Client: The target is uroporphyrin-III C-methyltransferase: MTVRCVKVHDLLHGDAGAGGASVLVDRLWPRGVKKEDLPHDEWLKDVAPSPELRTWFDHDAEKFGEFAKRYRQELDEGNDDVEKLERLAENGDVTLLYAAKDREINHAVVLADWLEKK

The starting nanobody is: EVQLVESGGGLVQPGGSLTLSCAASGFTVEDDNMAWYRQAPGKKRELVAGIDPFDGTEYMDSVKGRFTISRDNAKNSVYLQMNSLRAEDTAVYYCATQTEDSPWFYTVWGQGTLVTVSS

Computed backbone of the complex, before any changes:
Amino acid sequence: MTVRCVKVHDLLHGDAGAGGASVLVDRLWPRGVKKEDLPHDEWLKDVAPSPELRTWFDHDAEKFGEFAKRYRQELDEGNDDVEKLERLAENGDVTLLYAAKDREINHAVVLADWLEKK
Amino acid sequence: EVQLVESGGGLVQPGGSLTLSCAASGFTVEDDNMAWYRQAPGKKRELVAGIDPFDGTEYMDSVKGRFTISRDNAKNSVYLQMNSLRAEDTAVYYCATQTEDSPWFYTVWGQGTLVTVSS
């Protein structure tokens, strides 16, 4: 299986495409995007970092190493959405959709790496 | 300009009910994440209820079964029906819109409406 991260903005503007199962992995729906305009197979809110972890991180790039460590711990604990995402990845290619502006420093990148190492 | 105006707060006895309203302008509540938060004196602001564009809802454990979030897209408004009120529900209640836009997420708040539950 191949796990890719695609920014919602890039998908909507035609700058990127989604392959396999497309999964929105943000806790919140992307602002200004109508529900009919974002093609996705699943929205798995509970794979996203906890509200507490996001608040602590507060978009501080210097905290990203520790953020990634704590987020992996949350993923290791698991939940129903994490299990569903794991099943999708076992059955084929997965595209993780995310809204964050920074394409390198975001939770989707951590999640993709976590899925590939399982 | 995004604006949120809460109303409907007041003084109510334990076991009573209250409906909070949130009128939104500058965006459509239909396509956004909407939430109610509250802040009691000396405490941190906490999420009470949320609703997403697909009508998925979430509630904090202590209000589940007692509070209901809803929206009226025609009025561009969000509501919080509060039943079986308890003293610990006393707080300033805030309507909010939230997003995962950029860089990670942000929250826009209303000015708040006070709910006091006291006998």
């Amino acid at each position: 299986m191949t796990v890719r991260c695609v920014k919602v903005h890039d998908l909507l503007h035609g700058d990127a495409g989604a392959g396999g199962a497309s999964v929105l992995v943000d806790r919140l729906w992307p602002r200004g995007v109508k529900k009919e305009d974002l093609p996705h197979d699943e929205w798995l809110k509970d794979v996203a970092p906890s509200p507490e972890l996001r608040t602590w991180f507060d978009h501080d790039a210097e905290k990203f190493g520790e953020f990634a460590k704590r987020y992996r711990q949350e993923l290791d604990e698991g939940n129903d959405d994490v299990e569903k995402l794991e099943r999708l990845a076992e059955n084929g290619d997965v595209t993780l959709l995310y809204a964050a502006k920074d394409r390198e420093i975001n939770h989707a990148v951590v999640l993709a790496d976590w899925l590939e190492k399982k | 300009e995004v604006q949120l105006v809460e109303s409907g707060g007041g003084l109510v006895q334990p076991g009573g009910s209250l409906t909070l309203s949130c009128a939104a302008s500058g965006f459509t509540v239909e396509d956004d994440n909407m939430a109610w938060y509250r802040q009691a004196p000396g405490k941190k602001r906490e999420l009470v209820a949320g609703i997403d564009p697909f009508d998925g809802t979430e509630y904090m454990d202590s209000v589940k079964g007692r509070f209901t979030i809803s929206r009226d897209n025609a009025k561009n408004s969000v509501y919080l029906q509060m039943n079986s009120l308890r003293a610990e529900d006393t707080a300033v209640y805030y309507c909010a819109t939230q997003t995962e836009d950029s860089p990670w997420f942000y929250t826009v708040w209303g000015q708040g409406t006070l709910v006091t539950v006291s006998s």

How does it sit?

Consultant: In CDR1, N33 touches target L28 and W29. In CDR2, D52, P53 and F54 cover target W29, K35, W43 and K45. CDR3 reaches target R54, F57 and H59. All structures and binding outcomes here are computed, not measured. Numbering is sequential along each chain, and each design builds on the best so far.

Client: With D to G at position 52 and Y to D at position 106, does the binder retain less affinity?

Consultant: Yes, far less is predicted. D52 lies against target W43 and forms a salt bridge with target K45, while Y106 has no steady contact. The variant has no reliable pose, so the cause is unclear.

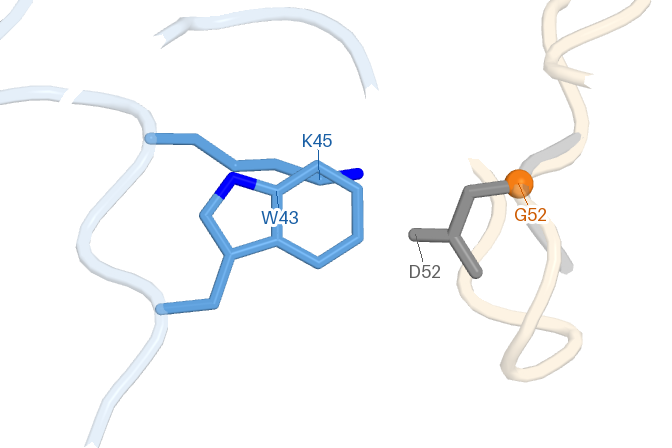
D to G at position 52, overlaid on the earlier pose near target W43 and K45, with the old side chain gray, the new orange and target residues blue. These views use one predicted model apiece and draw its polar contacts as dashes; a bond that most other predictions lack is treated as absent in the text.

Client: Do D to N at position 52 and Q to N at position 98 weaken or strengthen the association?

Consultant: Neither, in the model. The pose shifts, with N52 keeping target W43 but losing the salt bridge, and N98 adding hydrogen bonds to target W29 and R31. The bridge may be dispensable, or the new bonds may compensate.

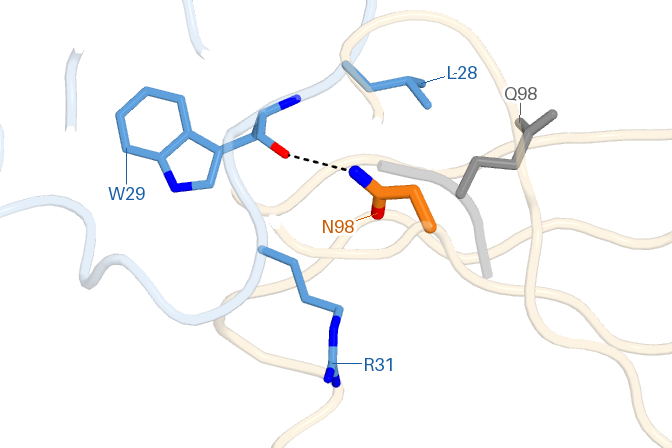
Q to N at position 98, with target L28, W29 and R31.

Client: Summarise the effect of N to D at position 33 and F to L at position 54.

Consultant: Predicted binding is enhanced, and both carry forward. D33 keeps the hydrogen bond to the target's W29 backbone, and L54 preserves the ring's contacts with target W29, K35 and W43. Binder D32 and Q98 gain hydrogen bonds to the target backbone, which may explain the improvement.

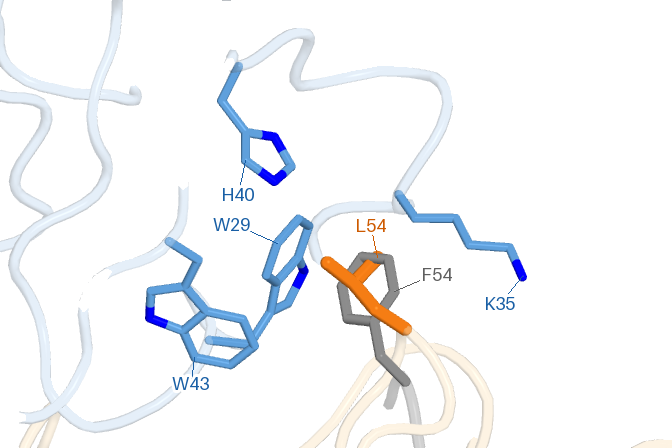
F to L at position 54, with target W29, K35, H40 and W43.

Client: Do D to L at position 33 and D to W at position 52 make a stronger binder?

Consultant: No, a far weaker one is predicted, with no dependable pose. Leucine's side chain cannot hydrogen-bond to target W29, and tryptophan may crowd target W43.

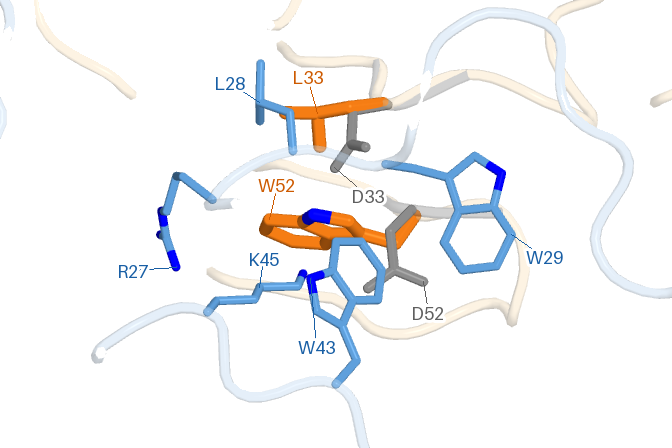
D to L at position 33 and D to W at position 52, overlaid on the earlier pose near target L28, W29, W43 and K45.

Client: If S to G at position 102 and W to D at position 104 are the only differences, does binding stay the same?

Consultant: No, it is expected to decrease. W104 nestles among target P49, R54, F57, H59 and H107. Aspartate gives up that packing and sits near the like-charged target D58 in a shifted pose. Position 102 makes little contact either way, so the lost ring is the likelier cause.

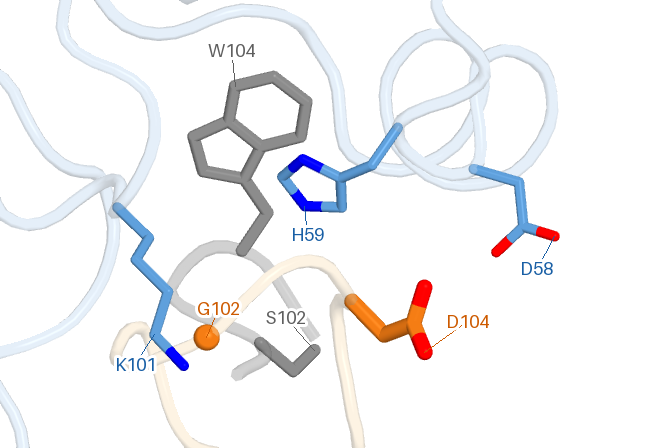
W to D at position 104 and S to G at position 102 near target D58, H59 and K101, with the old binder overlaid on the new pose.

Client: With P to V at position 53 and T to D at position 99, is less affinity retained?

Consultant: Yes, predicted affinity falls. V53 keeps target W29 and adds target K35, but binder D31 loses target G32 and K34. Position 99 still only grazes target R31. Proline's rigidity may help seat the loops.

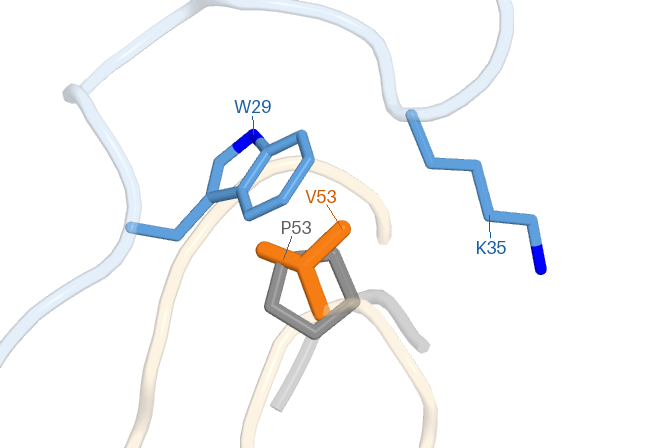
P to V at position 53, with target W29 and K35.

Client: Do Q to P at position 98 and T to D at position 99 weaken or strengthen the association?

Consultant: They strengthen it in the model, and both are kept. P98 loses a hydrogen bond to target W29 but retains target L28 and the backbone bond to target R31. D99 only brushes that arginine, while binder F27 now rests against it. Proline may stiffen CDR3 usefully, though its effect is not isolated.

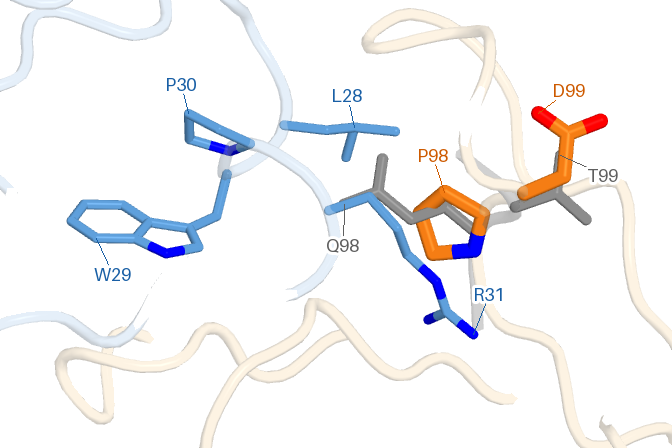
Q to P at position 98 and T to D at position 99, with target L28, W29, P30 and R31.

Client: What is the consequence of D to S at position 32 and E to D at position 100?

Consultant: Enhanced predicted binding, making this the best design so far. S32 gives up a salt bridge with target R31 but still hydrogen-bonds to target G32, and D100 remains peripheral. Binder D31 gains a backbone bond to target G32 and contact with target V33, suggesting a closer CDR1 fit.

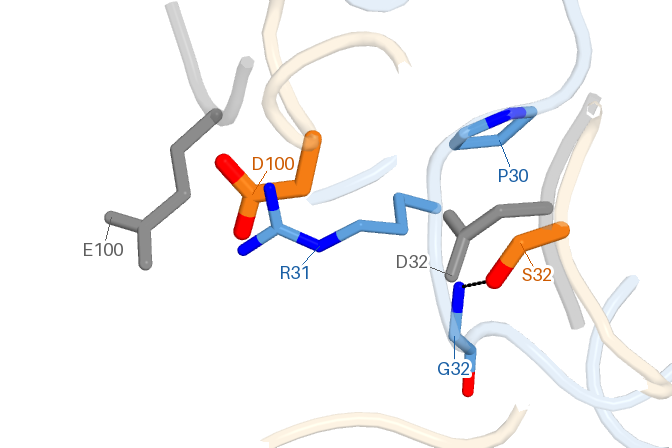
D to S at position 32 and E to D at position 100, with target P30, R31 and G32.

Client: Is the design with D to E at position 31 and S to R at position 32 stronger?

Consultant: No, it is predicted to be far weaker. Both positions lose their hydrogen bonds to target G32. The longer side chains may not fit this loop, and arginine brings positive charge toward target R31.

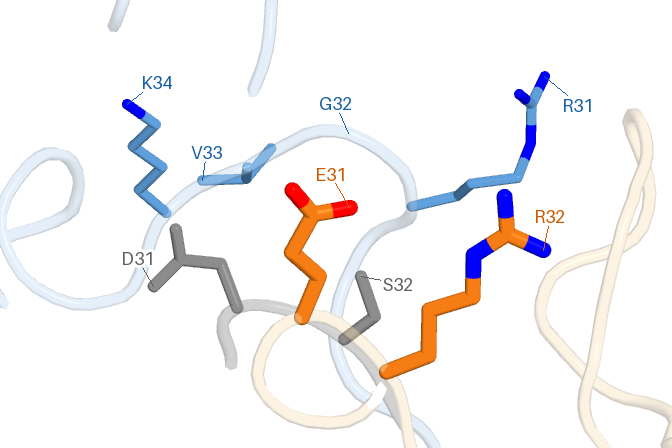
D to E at position 31 and S to R at position 32, with target R31, G32, V33 and K34.

Client: With only P to Y at position 103 and F to Y at position 105, does binding stay the same?

Consultant: No, computed binding drops sharply. P103 pairs its backbone with target R27 and L28, whereas Y103 keeps only the latter bond. Binder D31 also loses target G32. Y105 still lies against target R54, so position 103 seems likelier to be responsible.

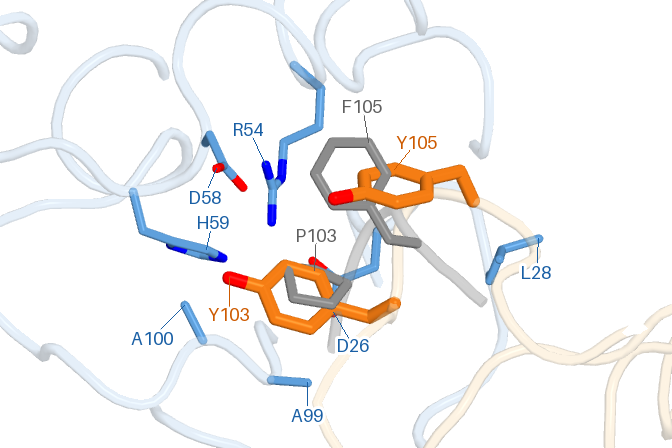
P to Y at position 103 and F to Y at position 105, with target D26, L28, R54 and H59.

Client: Do T to Q at position 97 and P to Q at position 103 leave less affinity?

Consultant: Yes, less is predicted. Q97 gains a hydrogen bond to target R31, but the pose shifts and Q103 loses both backbone bonds, moving to target H59 and K101. The lost pairing probably outweighs the gain.

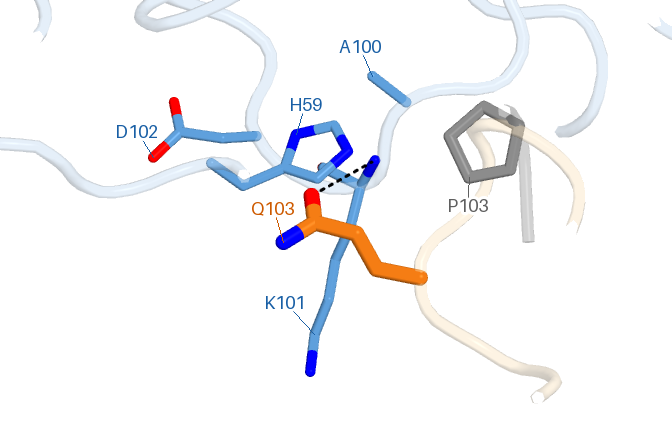
P to Q at position 103 near target H59, A100 and K101, with the old binder overlaid on the new pose.

Client: Do F to E at position 27 and D to W at position 52 weaken or strengthen the association?

Consultant: They greatly weaken the modelled association, leaving no credible pose. The ring against target R31 is gone, and tryptophan may again be too bulky beside target W43 and K45.

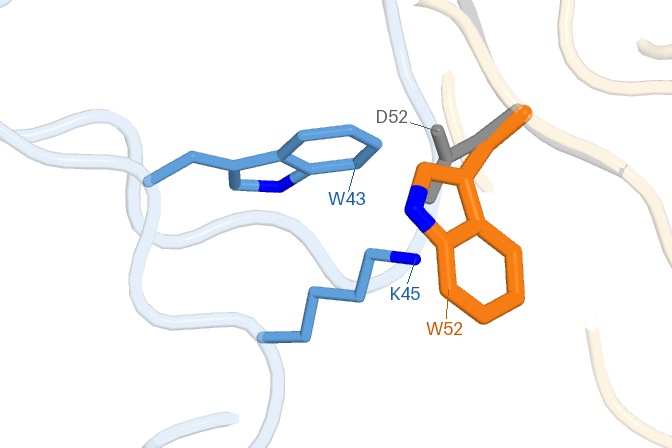
D to W at position 52, overlaid on the earlier pose near target W43 and K45.

Client: Sum up D to Q at position 100 with W to Y at position 104.

Consultant: Predicted binding is essentially unaltered, so neither is kept. Position 100 stays marginal. Y104 loses target F57, H59 and F67 but retains target P49, R54 and a hydrogen bond to target H107. Another polar aromatic apparently serves here.

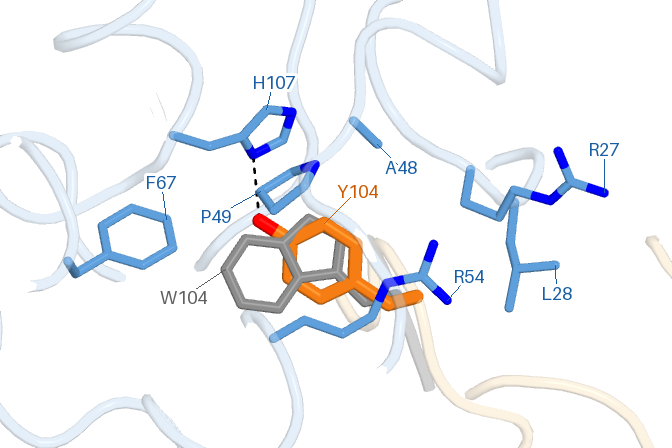
W to Y at position 104, with target A48, P49, R54, F67 and H107.

Client: Do D to I at position 31 and P to W at position 53 give a stronger binder?

Consultant: No, a much weaker one is expected, and it cannot be placed confidently. Isoleucine removes a negative charge beside target K34, and tryptophan may overfill proline's place against target W29 and W43.

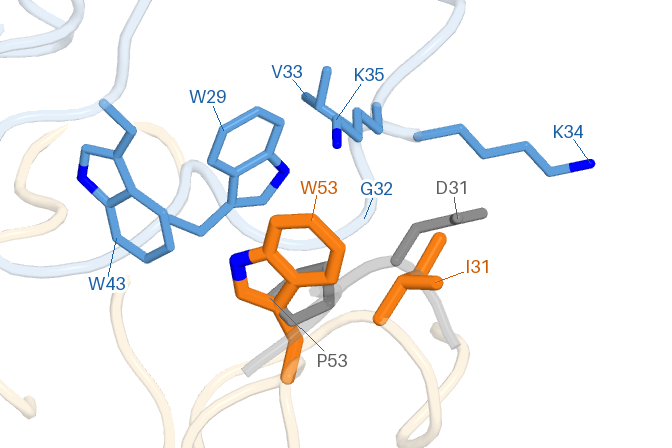
D to I at position 31 and P to W at position 53, overlaid on the earlier pose near target W29, G32, K34 and W43.

Client: With just F to Y at position 27 and D to S at position 101, is binding unchanged?

Consultant: No, it falls steeply in the prediction. Y27 scarcely reaches target R31, S101 loses target K101, and binder D99 loses a salt bridge it makes with target R31 in the best design so far. Either the added hydroxyl or the lost charge could be responsible.

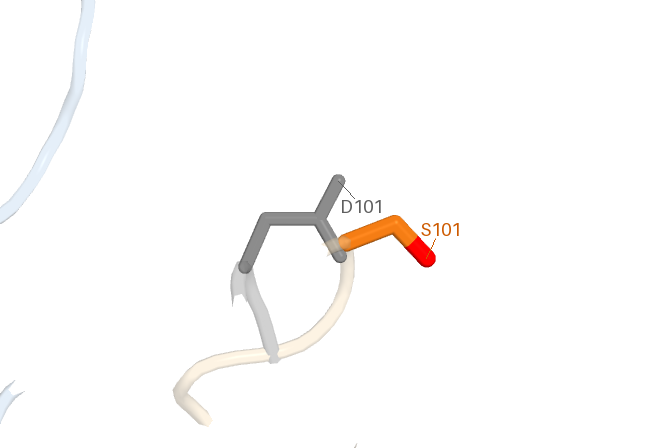
D to S at position 101, with the old binder overlaid on the new pose and no target residue close enough to draw.

Client: With L to E at position 54 and Y to F at position 106, is less affinity retained?

Consultant: No, about the same is predicted, and neither carries forward. E54 loses target K35 but keeps target W43. F106 touches target L28 as tyrosine does, suggesting the hydroxyl adds little.

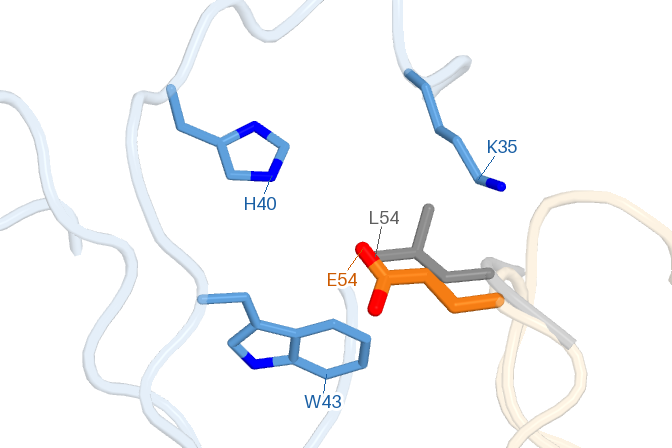
L to E at position 54, with target K35, H40 and W43.

Client: Do S to D at position 32 and F to E at position 105 weaken or strengthen the association?

Consultant: They weaken it in the model. D32 regains its salt bridge with target R31, but binder D31 loses its backbone bond to target G32. E105 trades packing against target R54 for a hydrogen bond to target T55. Close fit seems to matter more than added charge.

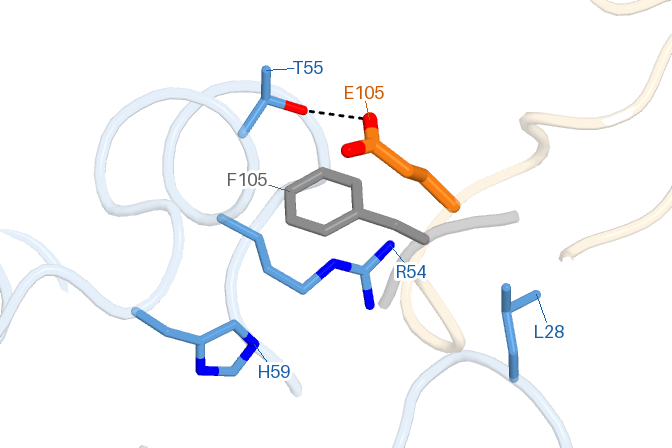
F to E at position 105, with target L28, R54, T55 and H59.

Client: Summarise the effect of D to Y at position 31 and P to N at position 103.

Consultant: Greatly reduced predicted binding. Y31 keeps its backbone bond to target G32 but loses target V33, and binder S32 lets go of that loop. N103 hydrogen-bonds to target L28, yet proline's backbone pairing is gone. Both loops appear less well seated.

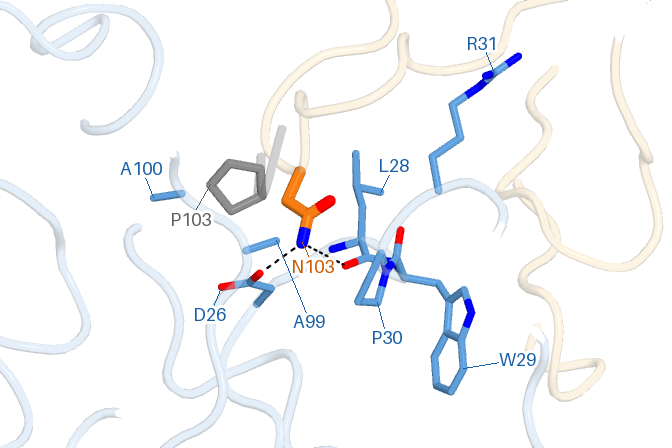
P to N at position 103, with target D26, L28 and A99.

Client: Is the design with D to E at position 31 and P to N at position 103 stronger?

Consultant: No, it is computed to be far weaker. E31 keeps only target K34. N103 bonds to the backbone of target L28 and W29, but these bonds apparently cannot offset the backbone pairing lost at both positions.

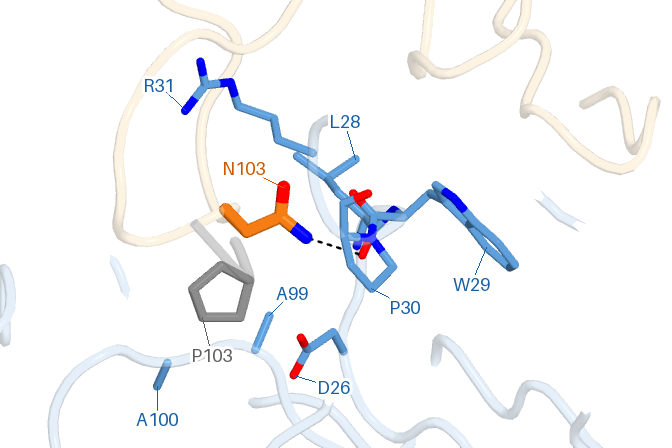
P to N at position 103, with target L28, W29, P30 and R31.

Client: Which design is best overall?

Consultant: The one carrying S32, D33, L54, P98, D99 and D100. It has a confident modelled interface and is predicted to bind far better than the start: EVQLVESGGGLVQPGGSLTLSCAASGFTVEDSDMAWYRQAPGKKRELVAGIDPLDGTEYMDSVKGRFTISRDNAKNSVYLQMNSLRAEDTAVYYCATPDDDSPWFYTVWGQGTLVTVSS

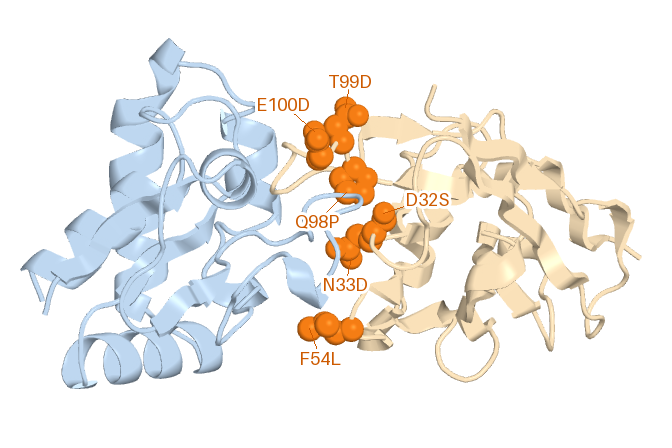
The final complex, with the target pale blue, the binder pale orange and side chains differing from the start as orange spheres.

Client: What does this target want from a binder?

Consultant: The predictions favor close hydrogen bonding along the target backbone from R27 to G32, using compact, polar binder residues at 31 to 33 and prolines at 98 and 103. They favor binder F27 and D99 beside target R31, tryptophan or tyrosine at 104 against target P49 and H107, and F105 on target R54. Near target W43, they favor aspartate or asparagine at 52, followed by proline. Binder positions 54, 100 and 106 tolerate some variation.

Because substitutions come in pairs, these individual preferences are inferences. They argue against larger side chains at binder positions 31, 32, 52 and 53, against replacing P103, and against acids at 104 or 105.